Student: The target is the flagellar protein FliJ from Nocardioidaceae: MSGLEAVARVRRVREEDSRYGLLMAEREVNRAGEQVARLDRQLTSHGTTTVSSAGELVQLRQGLLALGELLQQAREDLESAQNVSLSARAHWQADRTRLRSIEMLQERRRDEARAERARAEARSQDEVATQLWLRTRTTGPVAS

The starting minibinder is: MSVKEELQEYLEKIRNSKTAEEAMKHARESMEYVKKVMEEEKGMTPERRETLKQIYLRNEDMEELLKRDPDVNSYAFKIYIKFIGQGIKLLN

A model of the two together, with the target as the first chain:
């Protein structure tokens, strides 16, 4: 196995690993965003609740305070997940660039091999044409 | 020892695992512990229940990652360690 193919294999594995990490980070951003949205809706619903007694008012106020604390924590989780996702994307982009550079080198070597075969084919065709031309010069002898 | 402290202890075992098999074992133990807590705890708030579910799912996803790529030094594995830790931090 050539050193080029070995490096390409390692870089492909690393690119796949970082790509998977990015996909998982994006899933976690979505989950955290859904939790923020859910808590936000609960807080809004409590904010429009009509109360008819002092006991209901106390319960509503306590619920609003608890929801506010949970919402702030959920927003911090979302922000943290977003920061992880940004880092994961940068990490994946670096691995993808490294992989692409080796893939471009592999492609260039394949193109060079193809061009060399084309040149060899052209030389062979020239040799055949030359031999044919020489035969027409040497194949017209007088009767023997 | 609190649920939070127990889950952090499992996470430390996962973080310090030298093989994928060891890490998956501890992830499974953590998942079984979460399941036990959710089955036995009375009066669990919806938010605490959701946080515990997310911790369970993150451990499950990490186990699936390790089955596919048994490398405890991979970037993806480190991402899952971080998210499990964040979930535990949010547990009230």
């Amino acid at each position: 196995m050539s050193g080029l193919e070995a490096v390409a294999r390692v870089r492909r594995v690393r690119e796949e690993d970082s790509r998977y990490g990015l996909l998982m980070a994006e899933r976690e951003v979505n989950r955290a965003g859904e939790q923020v949205a859910r808590l936000d809706r609960q807080l809004t619903s409590h904010g429009t609740t009509t109360v008819s007694s002092a006991g209901e008012l106390v319960q509503l106020r306590q619920g609003l305070l608890a929801l506010g604390e949970l919402l702030q924590q959920a927003r911090e989780d979302l922000e943290s997940a977003q920061n992880v996702s940004l880092s994961a994307r940068a990490h994946w982009q670096a691995d993808r660039t490294r992989l692409r550079s080796i893939e471009m080198l592999q492609e260039r070597r394949r193109d060079e091999a193809r061009a060399e075969r084309a040149r060899a084919e052209a030389r062979s065709q020239d040799e055949v044409a030359t031999q044919l031309w020489l035969r027409t010069r040497t194949t017209g002898p007088v009767a023997s | 020892m609190s649920v939070k402290e127990e889950l952090q202890e499992y996470l430390e075992k996962i973080r310090n695992s030298k093989t994928a098999e060891e890490a998956m074992k501890h992830a499974r133990e953590s998942m079984e512990y979460v399941k036990k807590v959710m089955e036995e705890e009375k009066g669990m708030t919806p938010e605490r229940r959701e946080t515990l579910k997310q911790i369970y799912l993150r451990n499950e996803d990490m186990e699936e990652l390790l089955k596919r790529d048994p490398d405890v030094n991979s970037y993806a594995f480190k991402i899952y360690i971080k998210f499990i830790g964040q979930g535990i931090k949010l547990l009230n």

Tutor: All the structures and binding changes here are computed predictions, and none is confirmed by measurement.

Student: What happens with Asp61→Trp and Tyr75→Met together? In binder helix 3, Asp61 forms salt bridges with target Arg27 and Arg31, close to Glu28. In helix 4, Tyr75 lies against target Ser18, Ala88 and His91, and its backbone hydrogen-bonds to Asp17.

Tutor: The predicted effect is negative, and the design cannot be placed reliably on the target. Losing the charge pairing or the aromatic ring could each matter, but their effects cannot be separated. The starting design stays as the reference.

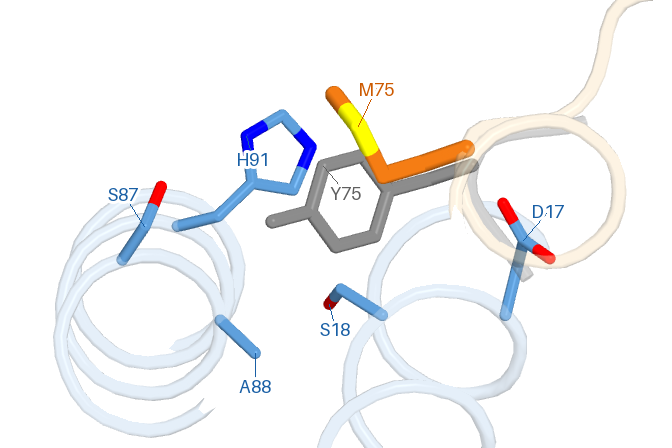
Tyr75→Met is overlaid on the earlier pose near Asp17, Ala88 and His91, with the old side chain gray, the new one orange and target residues blue. Each close-up shows one of several predicted models, with close polar atoms joined by dashes; only those that persist from model to model count as bonds in the text.

Student: And Arg68→His? This helix 3 arginine only grazes target Tyr20.

Tutor: Predicted affinity is about the same, so the reference stands. Histidine makes no lasting contact, while binder Ala76 now meets Tyr20. The arginine probably contributes little here.

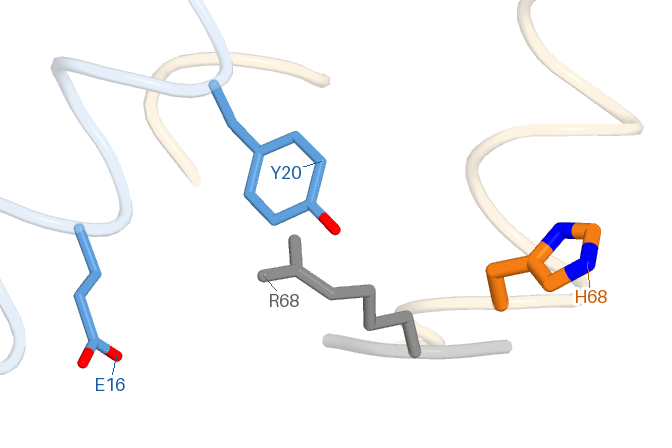
Arg68→His is shown with target Glu16 and Tyr20.

Student: What about Phe83→Lys? The ring extends from helix 4 to target Ala25, Glu28, Ala81 and Val84.

Tutor: It is predicted to impair binding, with no trustworthy pose, and is dropped. Despite the nearby Glu28, this patch is mostly nonpolar, so burying a charge there is probably costly.

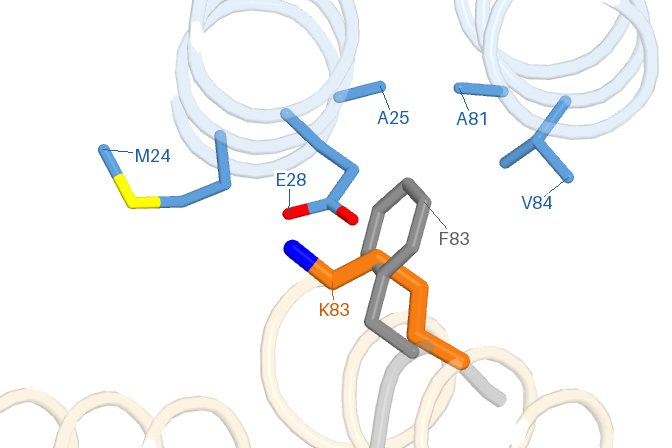
Phe83→Lys is shown among target Ala25, Glu28, Ala81 and Val84.

Student: How does Gln86→Asn fare? In helix 4, the glutamine hydrogen-bonds to target Ser80.

Tutor: It is computed to be favorable and becomes the reference. Asparagine keeps the same bond, so the contacts alone do not explain the gain. A shorter amide may give up less freedom on binding.

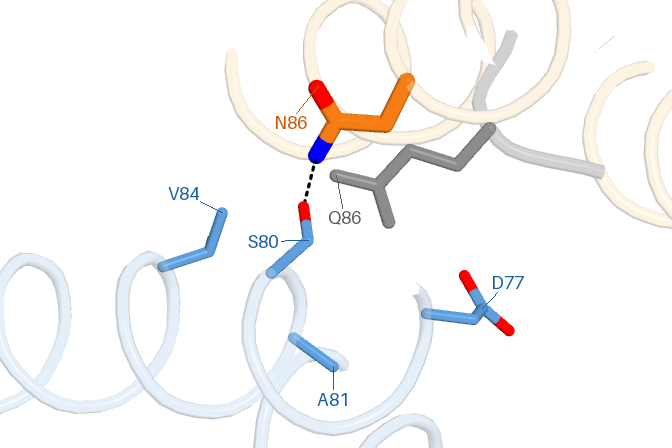
Gln86→Asn is shown beside target Ser80 and Val84.

Student: Suppose we combine Glu47→Gln and Arg58→Gln in helix 3? Glu47 is near the like-charged target Glu69. Arg58 bridges to target Glu28 and Asp77, though it is also close to Arg31.

Tutor: Predicted affinity is far lower, the pose is uncertain, and neither is kept. Neutralizing Glu47 should ease repulsion, which makes the loss of Arg58's salt bridges the likelier cause, but the pair cannot establish that.

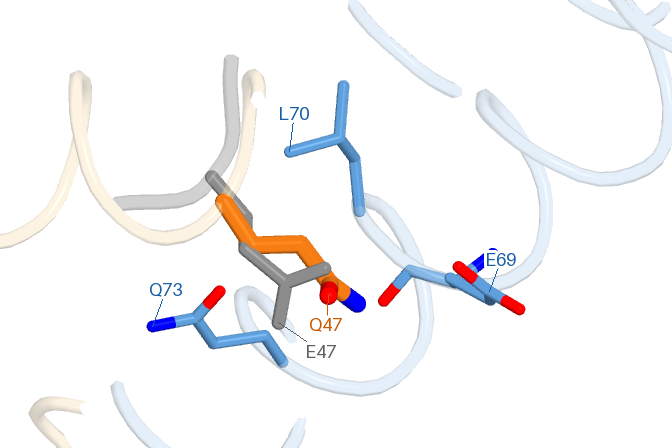
Glu47→Gln is shown near target Glu69, Leu70 and Gln73.

Student: What does Phe83→Tyr do? In the reference, the phenylalanine rests against target Ala25, Glu28 and Val84.

Tutor: The predicted effect is strongly negative, leaving no dependable pose, so phenylalanine stays. Tyrosine adds only a hydroxyl, which suggests that the site lacks room or a partner for a polar tip.

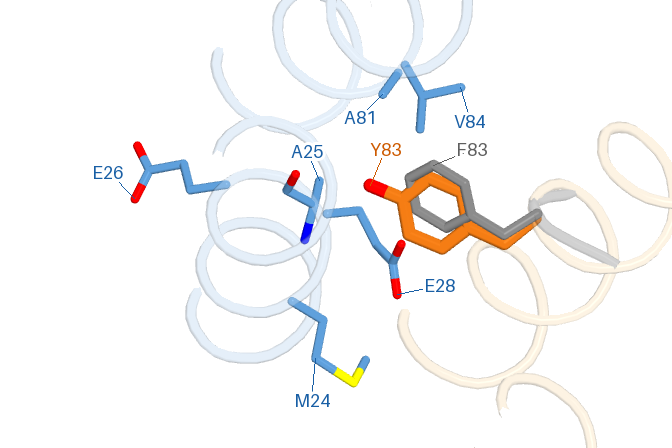
Phe83→Tyr is overlaid on the earlier pose among target Ala25, Glu28, Ala81 and Val84.

Student: And Ala76→Glu? This helix 4 alanine touches target Tyr20 and hydrogen-bonds through its backbone to Asp17.

Tutor: It is computed to be highly unfavorable and is discarded. With the placement uncertain, I can only infer that glutamate crowds this close approach and brings negative charge too near Asp17.

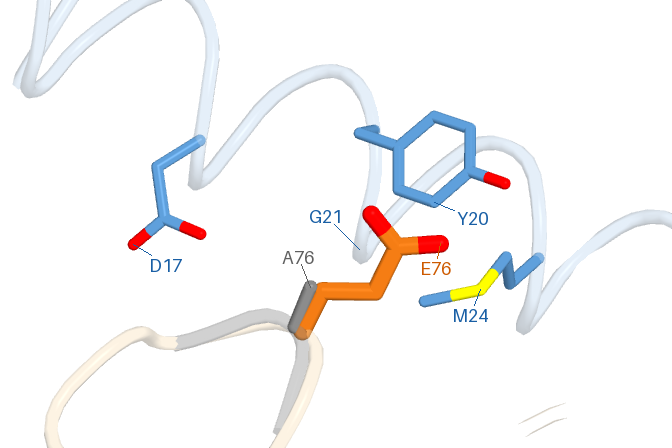
Ala76→Glu is overlaid on the earlier pose near target Asp17, Tyr20 and Gly21.

Student: What about Glu47→Lys, reversing the charge that sits near target Glu69?

Tutor: That is predicted to improve binding greatly, and it becomes the reference. Lys47 lies along target Gln73, with a backbone hydrogen bond to it, and binder Asp69 no longer sits close to target Asp17. Relief of repulsion probably helps, since a positive side chain suits the neighborhood of Glu69.

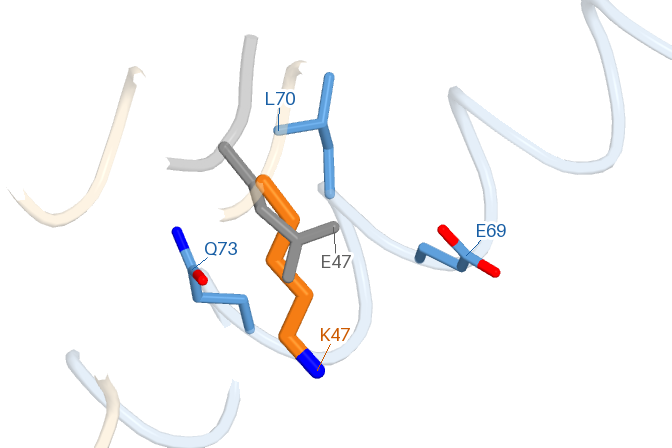
Glu47→Lys is shown with target Glu69, Leu70 and Gln73.

Student: How about Glu50→Met with Tyr80→Val? Glu50, in helix 3, skims target Gln35, Leu70 and Gln73. Tyr80, in helix 4, leans on target Met24.

Tutor: Predicted affinity is higher, and both enter the reference. Met50 settles against the residues that glutamate only skimmed, while Val80 hardly reaches Met24. Binder Gln54 gains a hydrogen bond to target Asp77, and binder Leu57 and Arg58 nestle against target Arg31 and Glu28, respectively. Lys47 loses its backbone bond, and binder Ile79 leaves target Gly21. Helix 3 may seat better, but neither substitution can be credited alone.

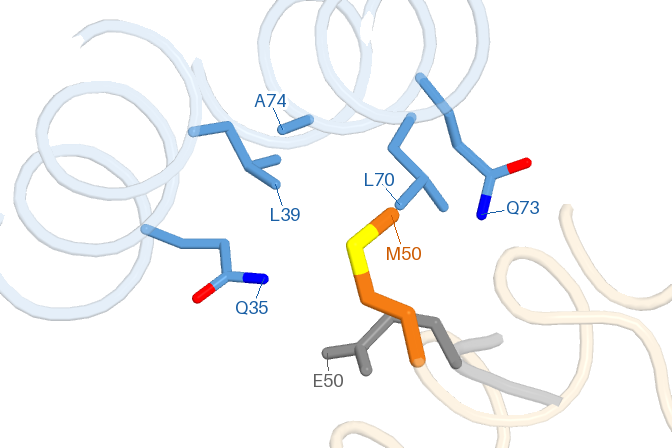
Glu50→Met is shown among target Gln35, Leu39, Leu70 and Gln73.

Student: Then what of Gln54→Asn, at the helix 3 residue now bonded to target Asp77?

Tutor: The predicted effect is neutral, and Gln54 stays. Asparagine hydrogen-bonds to target Gln35 instead, apparently trading one polar partner for a comparable one.

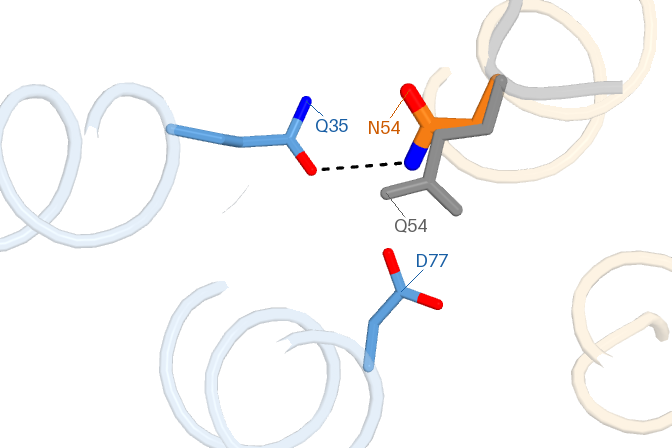
Gln54→Asn is shown with target Gln35 and Asp77.

Student: And Asn86→Ile with Leu90→His, both in helix 4? Asn86 bonds to target Ser80, and Leu90 rests on target Asp77.

Tutor: Binding is predicted to be little changed, so neither is adopted. Ile86 just brushes target Val84, and His90 brushes Asp77. Binder Arg58 loses its bridge to Asp77, while binder Tyr75 and Val80 gain contact with target Gly21 and Met24, respectively. Such gains may offset the losses, and the Ser80 bond seems dispensable in this combination.

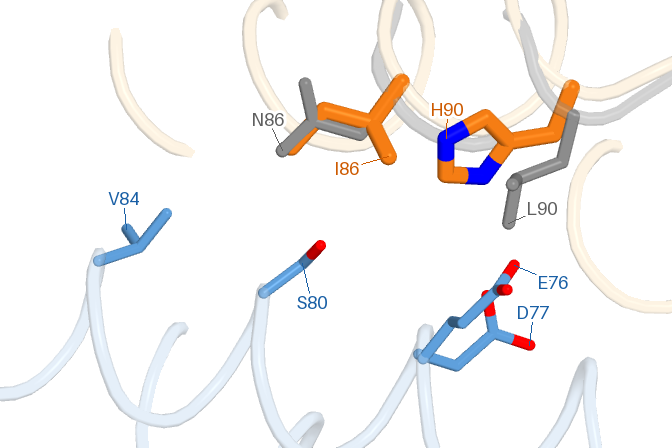
Asn86→Ile and Leu90→His are shown near target Asp77, Ser80 and Val84.

Student: What about Tyr75→Glu with Leu90→Tyr? Tyr75 still meets target Asp17, Ser18, Ala88 and His91, and Leu90 meets Asp77.

Tutor: The pair is computed to be unfavorable, and the reference holds. Glu75 keeps the backbone bond and the Ser18 contact and adds a hydrogen bond to His91, but loses Ala88. Tyr90 makes only glancing contacts around Asp77, and binder Ile79 shifts from target Val84 to Gly21 and Ala88. Poorer packing at either substituted position could be responsible.

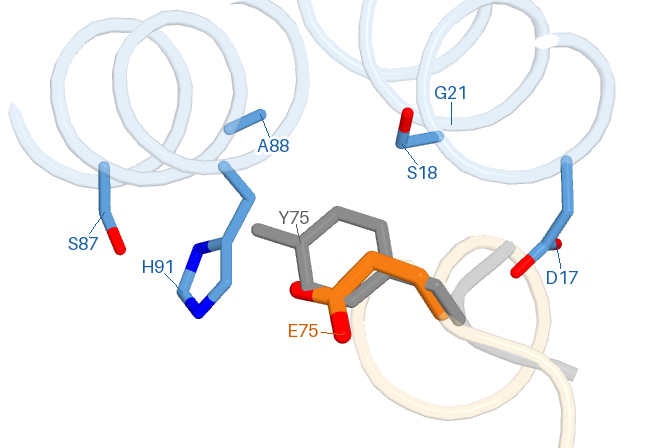
Tyr75→Glu is shown with target Asp17, Ser18, Ala88 and His91.

Student: And Met50→Glu with Phe83→Leu? Met50 contacts target Gln35, Leu70 and Gln73, while Phe83 covers target Ala25, Glu28, Ala81 and Val84.

Tutor: Predicted affinity hardly moves, and the reference is retained. Glu50 touches the target only lightly, and Leu83 keeps Glu28 and Val84. Lys47 regains its backbone bond, and binder Ile79 and Val80 reach target Gly21 and Met24, perhaps compensating. Set beside lysine and tyrosine, leucine suggests that position 83 needs a nonpolar side chain more than a ring.

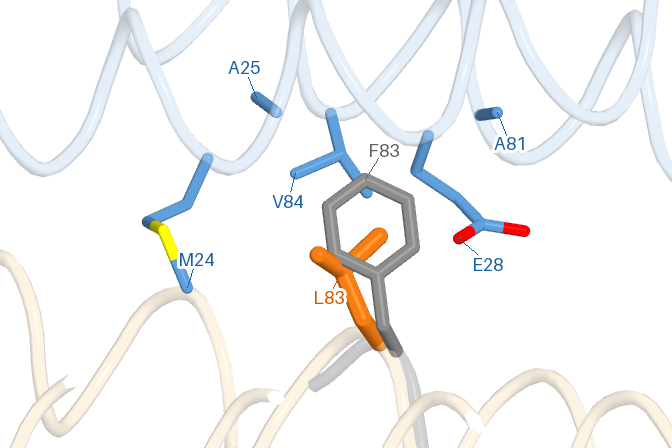
Phe83→Leu is shown among target Ala25, Glu28, Ala81 and Val84.

Student: What does Pro70→Tyr do? The proline is in the loop before helix 4 and has no persistent target contact.

Tutor: Its predicted effect is negligible, so it is not kept. Tyrosine reaches target Asp17 and Tyr20, and binder Asp69, which is near Asp17 in this reference, is no longer close to it. The contacts do not explain why this brings no gain.

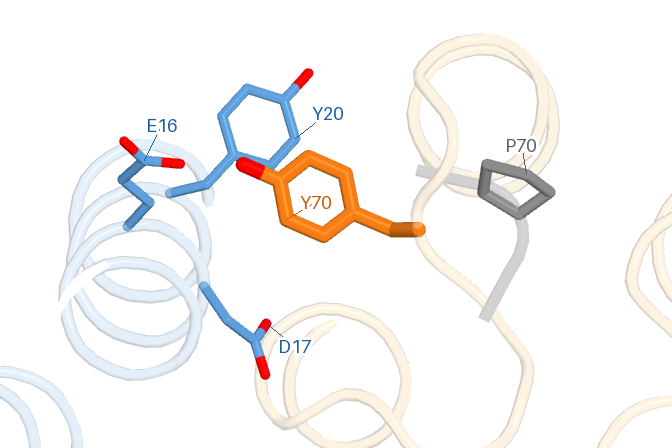
Pro70→Tyr is shown near target Asp17 and Tyr20, with the old binder overlaid on the new pose.

Student: How about Arg68→Leu with Phe83→Tyr? Arg68 now lies against target Tyr20, and Phe83 occupies the patch around target Ala25 and Val84.

Tutor: They are predicted to impair binding severely, with no credible pose, and both are dropped. Phe83→Tyr alone gave a similar result in an earlier reference, so it probably suffices to explain this one. The effect of Leu68 remains unknown.

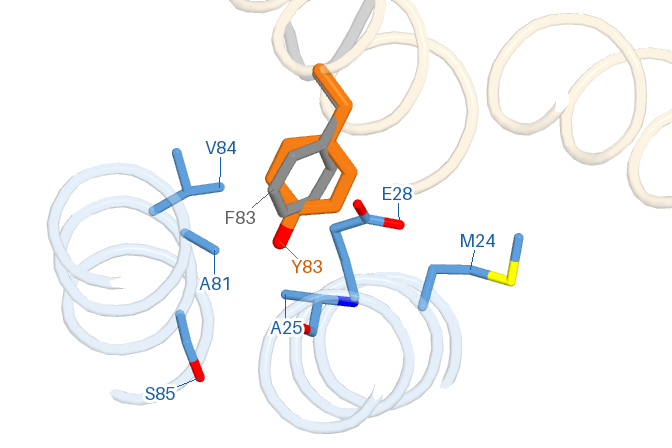
Phe83→Tyr is overlaid on the earlier pose near target Met24, Ala25, Ala81 and Val84.

Student: And Lys82→Glu, where the helix 4 lysine touches target Val84?

Tutor: It is computed to be neutral, and Lys82 stays. Glutamate also touches Val84, and binder Val80 draws closer to target Met24. The contact probably uses the side chain's carbon stem, whichever charge is at the tip.

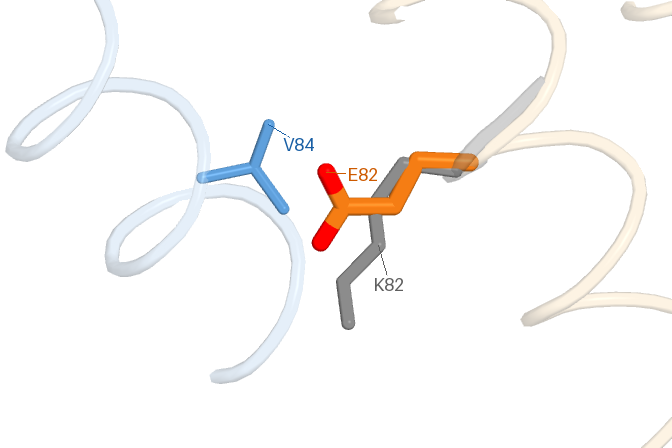
Lys82→Glu is shown beside target Val84.

Student: What about Leu65→Ala? This helix 3 leucine sits against target Tyr20.

Tutor: Predicted affinity is similar, with no change of reference. Alanine only grazes Tyr20 and Met24, and binder Leu57 and Ile79 lose their respective contacts with target Arg31 and Val84. These contacts seem to carry little weight.

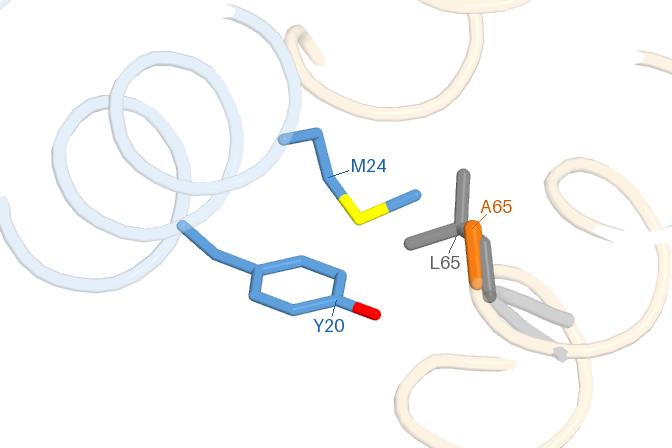
Leu65→Ala is shown with target Tyr20 and Met24.

Student: And Ile79→Val, in helix 4, where isoleucine meets target Val84?

Tutor: The predicted effect is again neutral, so Ile79 remains. Valine contacts target Gly21 instead, suggesting that either branched nonpolar residue fits.

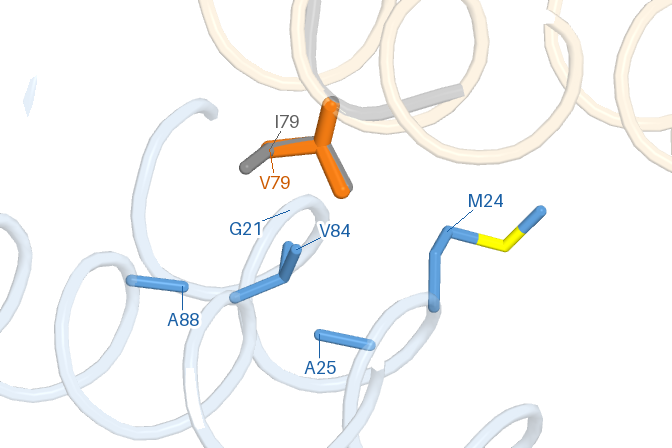
Ile79→Val is shown near target Gly21, Ala25 and Val84.

Student: What of Arg15→Lys? It is in helix 1, with no stable target contact.

Tutor: Binding is predicted to be essentially unchanged, and it is not adopted. Lysine keeps the charge and likewise stays clear of the target.

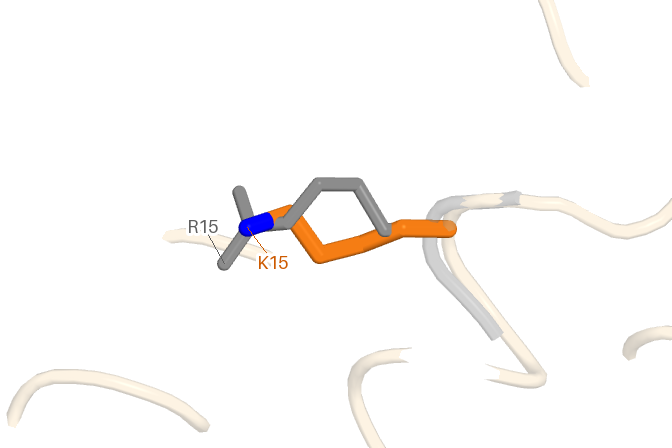
Arg15→Lys is shown with no target residue close enough to draw.

Student: Which design is best overall?

Tutor: The reference carrying Glu47→Lys, Glu50→Met, Tyr80→Val and Gln86→Asn. Its predicted affinity is far higher than the starting design's, and its modelled interface is confident: MSVKEELQEYLEKIRNSKTAEEAMKHARESMEYVKKVMEEEKGMTPKRRMTLKQIYLRNEDMEELLKRDPDVNSYAFKIVIKFIGNGIKLLN

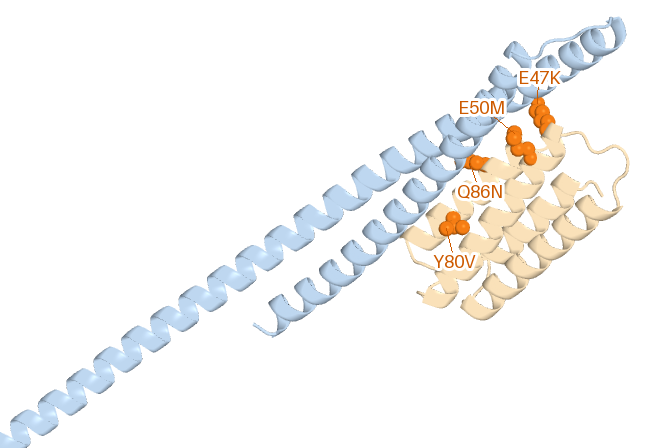
The final complex shows the target in pale blue and the binder in pale orange, with substituted side chains as orange spheres.

Student: So what does this target want from a binder?

Tutor: The predictions favor matched charges along binder helix 3. Position 47 prefers lysine to glutamate, and in the final model it forms a salt bridge with target Glu69. Arg58 pairs with target Glu28 and Asp77, and Asp61 with target Arg27 and Arg31. Both look worth keeping, although each was changed only alongside another residue. Position 54 accepts either amide, and Met50 is favored only as part of a pair with Val80.

On helix 4, the predictions favor a nonpolar residue at 83, preferably phenylalanine, against target Ala25, Ala81 and Val84. They favor a small alanine at 76 beside target Asp17, asparagine over glutamine at 86 and, less certainly, tyrosine at 75. Positions 65, 70, 79 and 82 tolerate the substitutions tried. The things to avoid are a charge or hydroxyl at 83, glutamate at 76, and an acidic side chain facing target Glu69.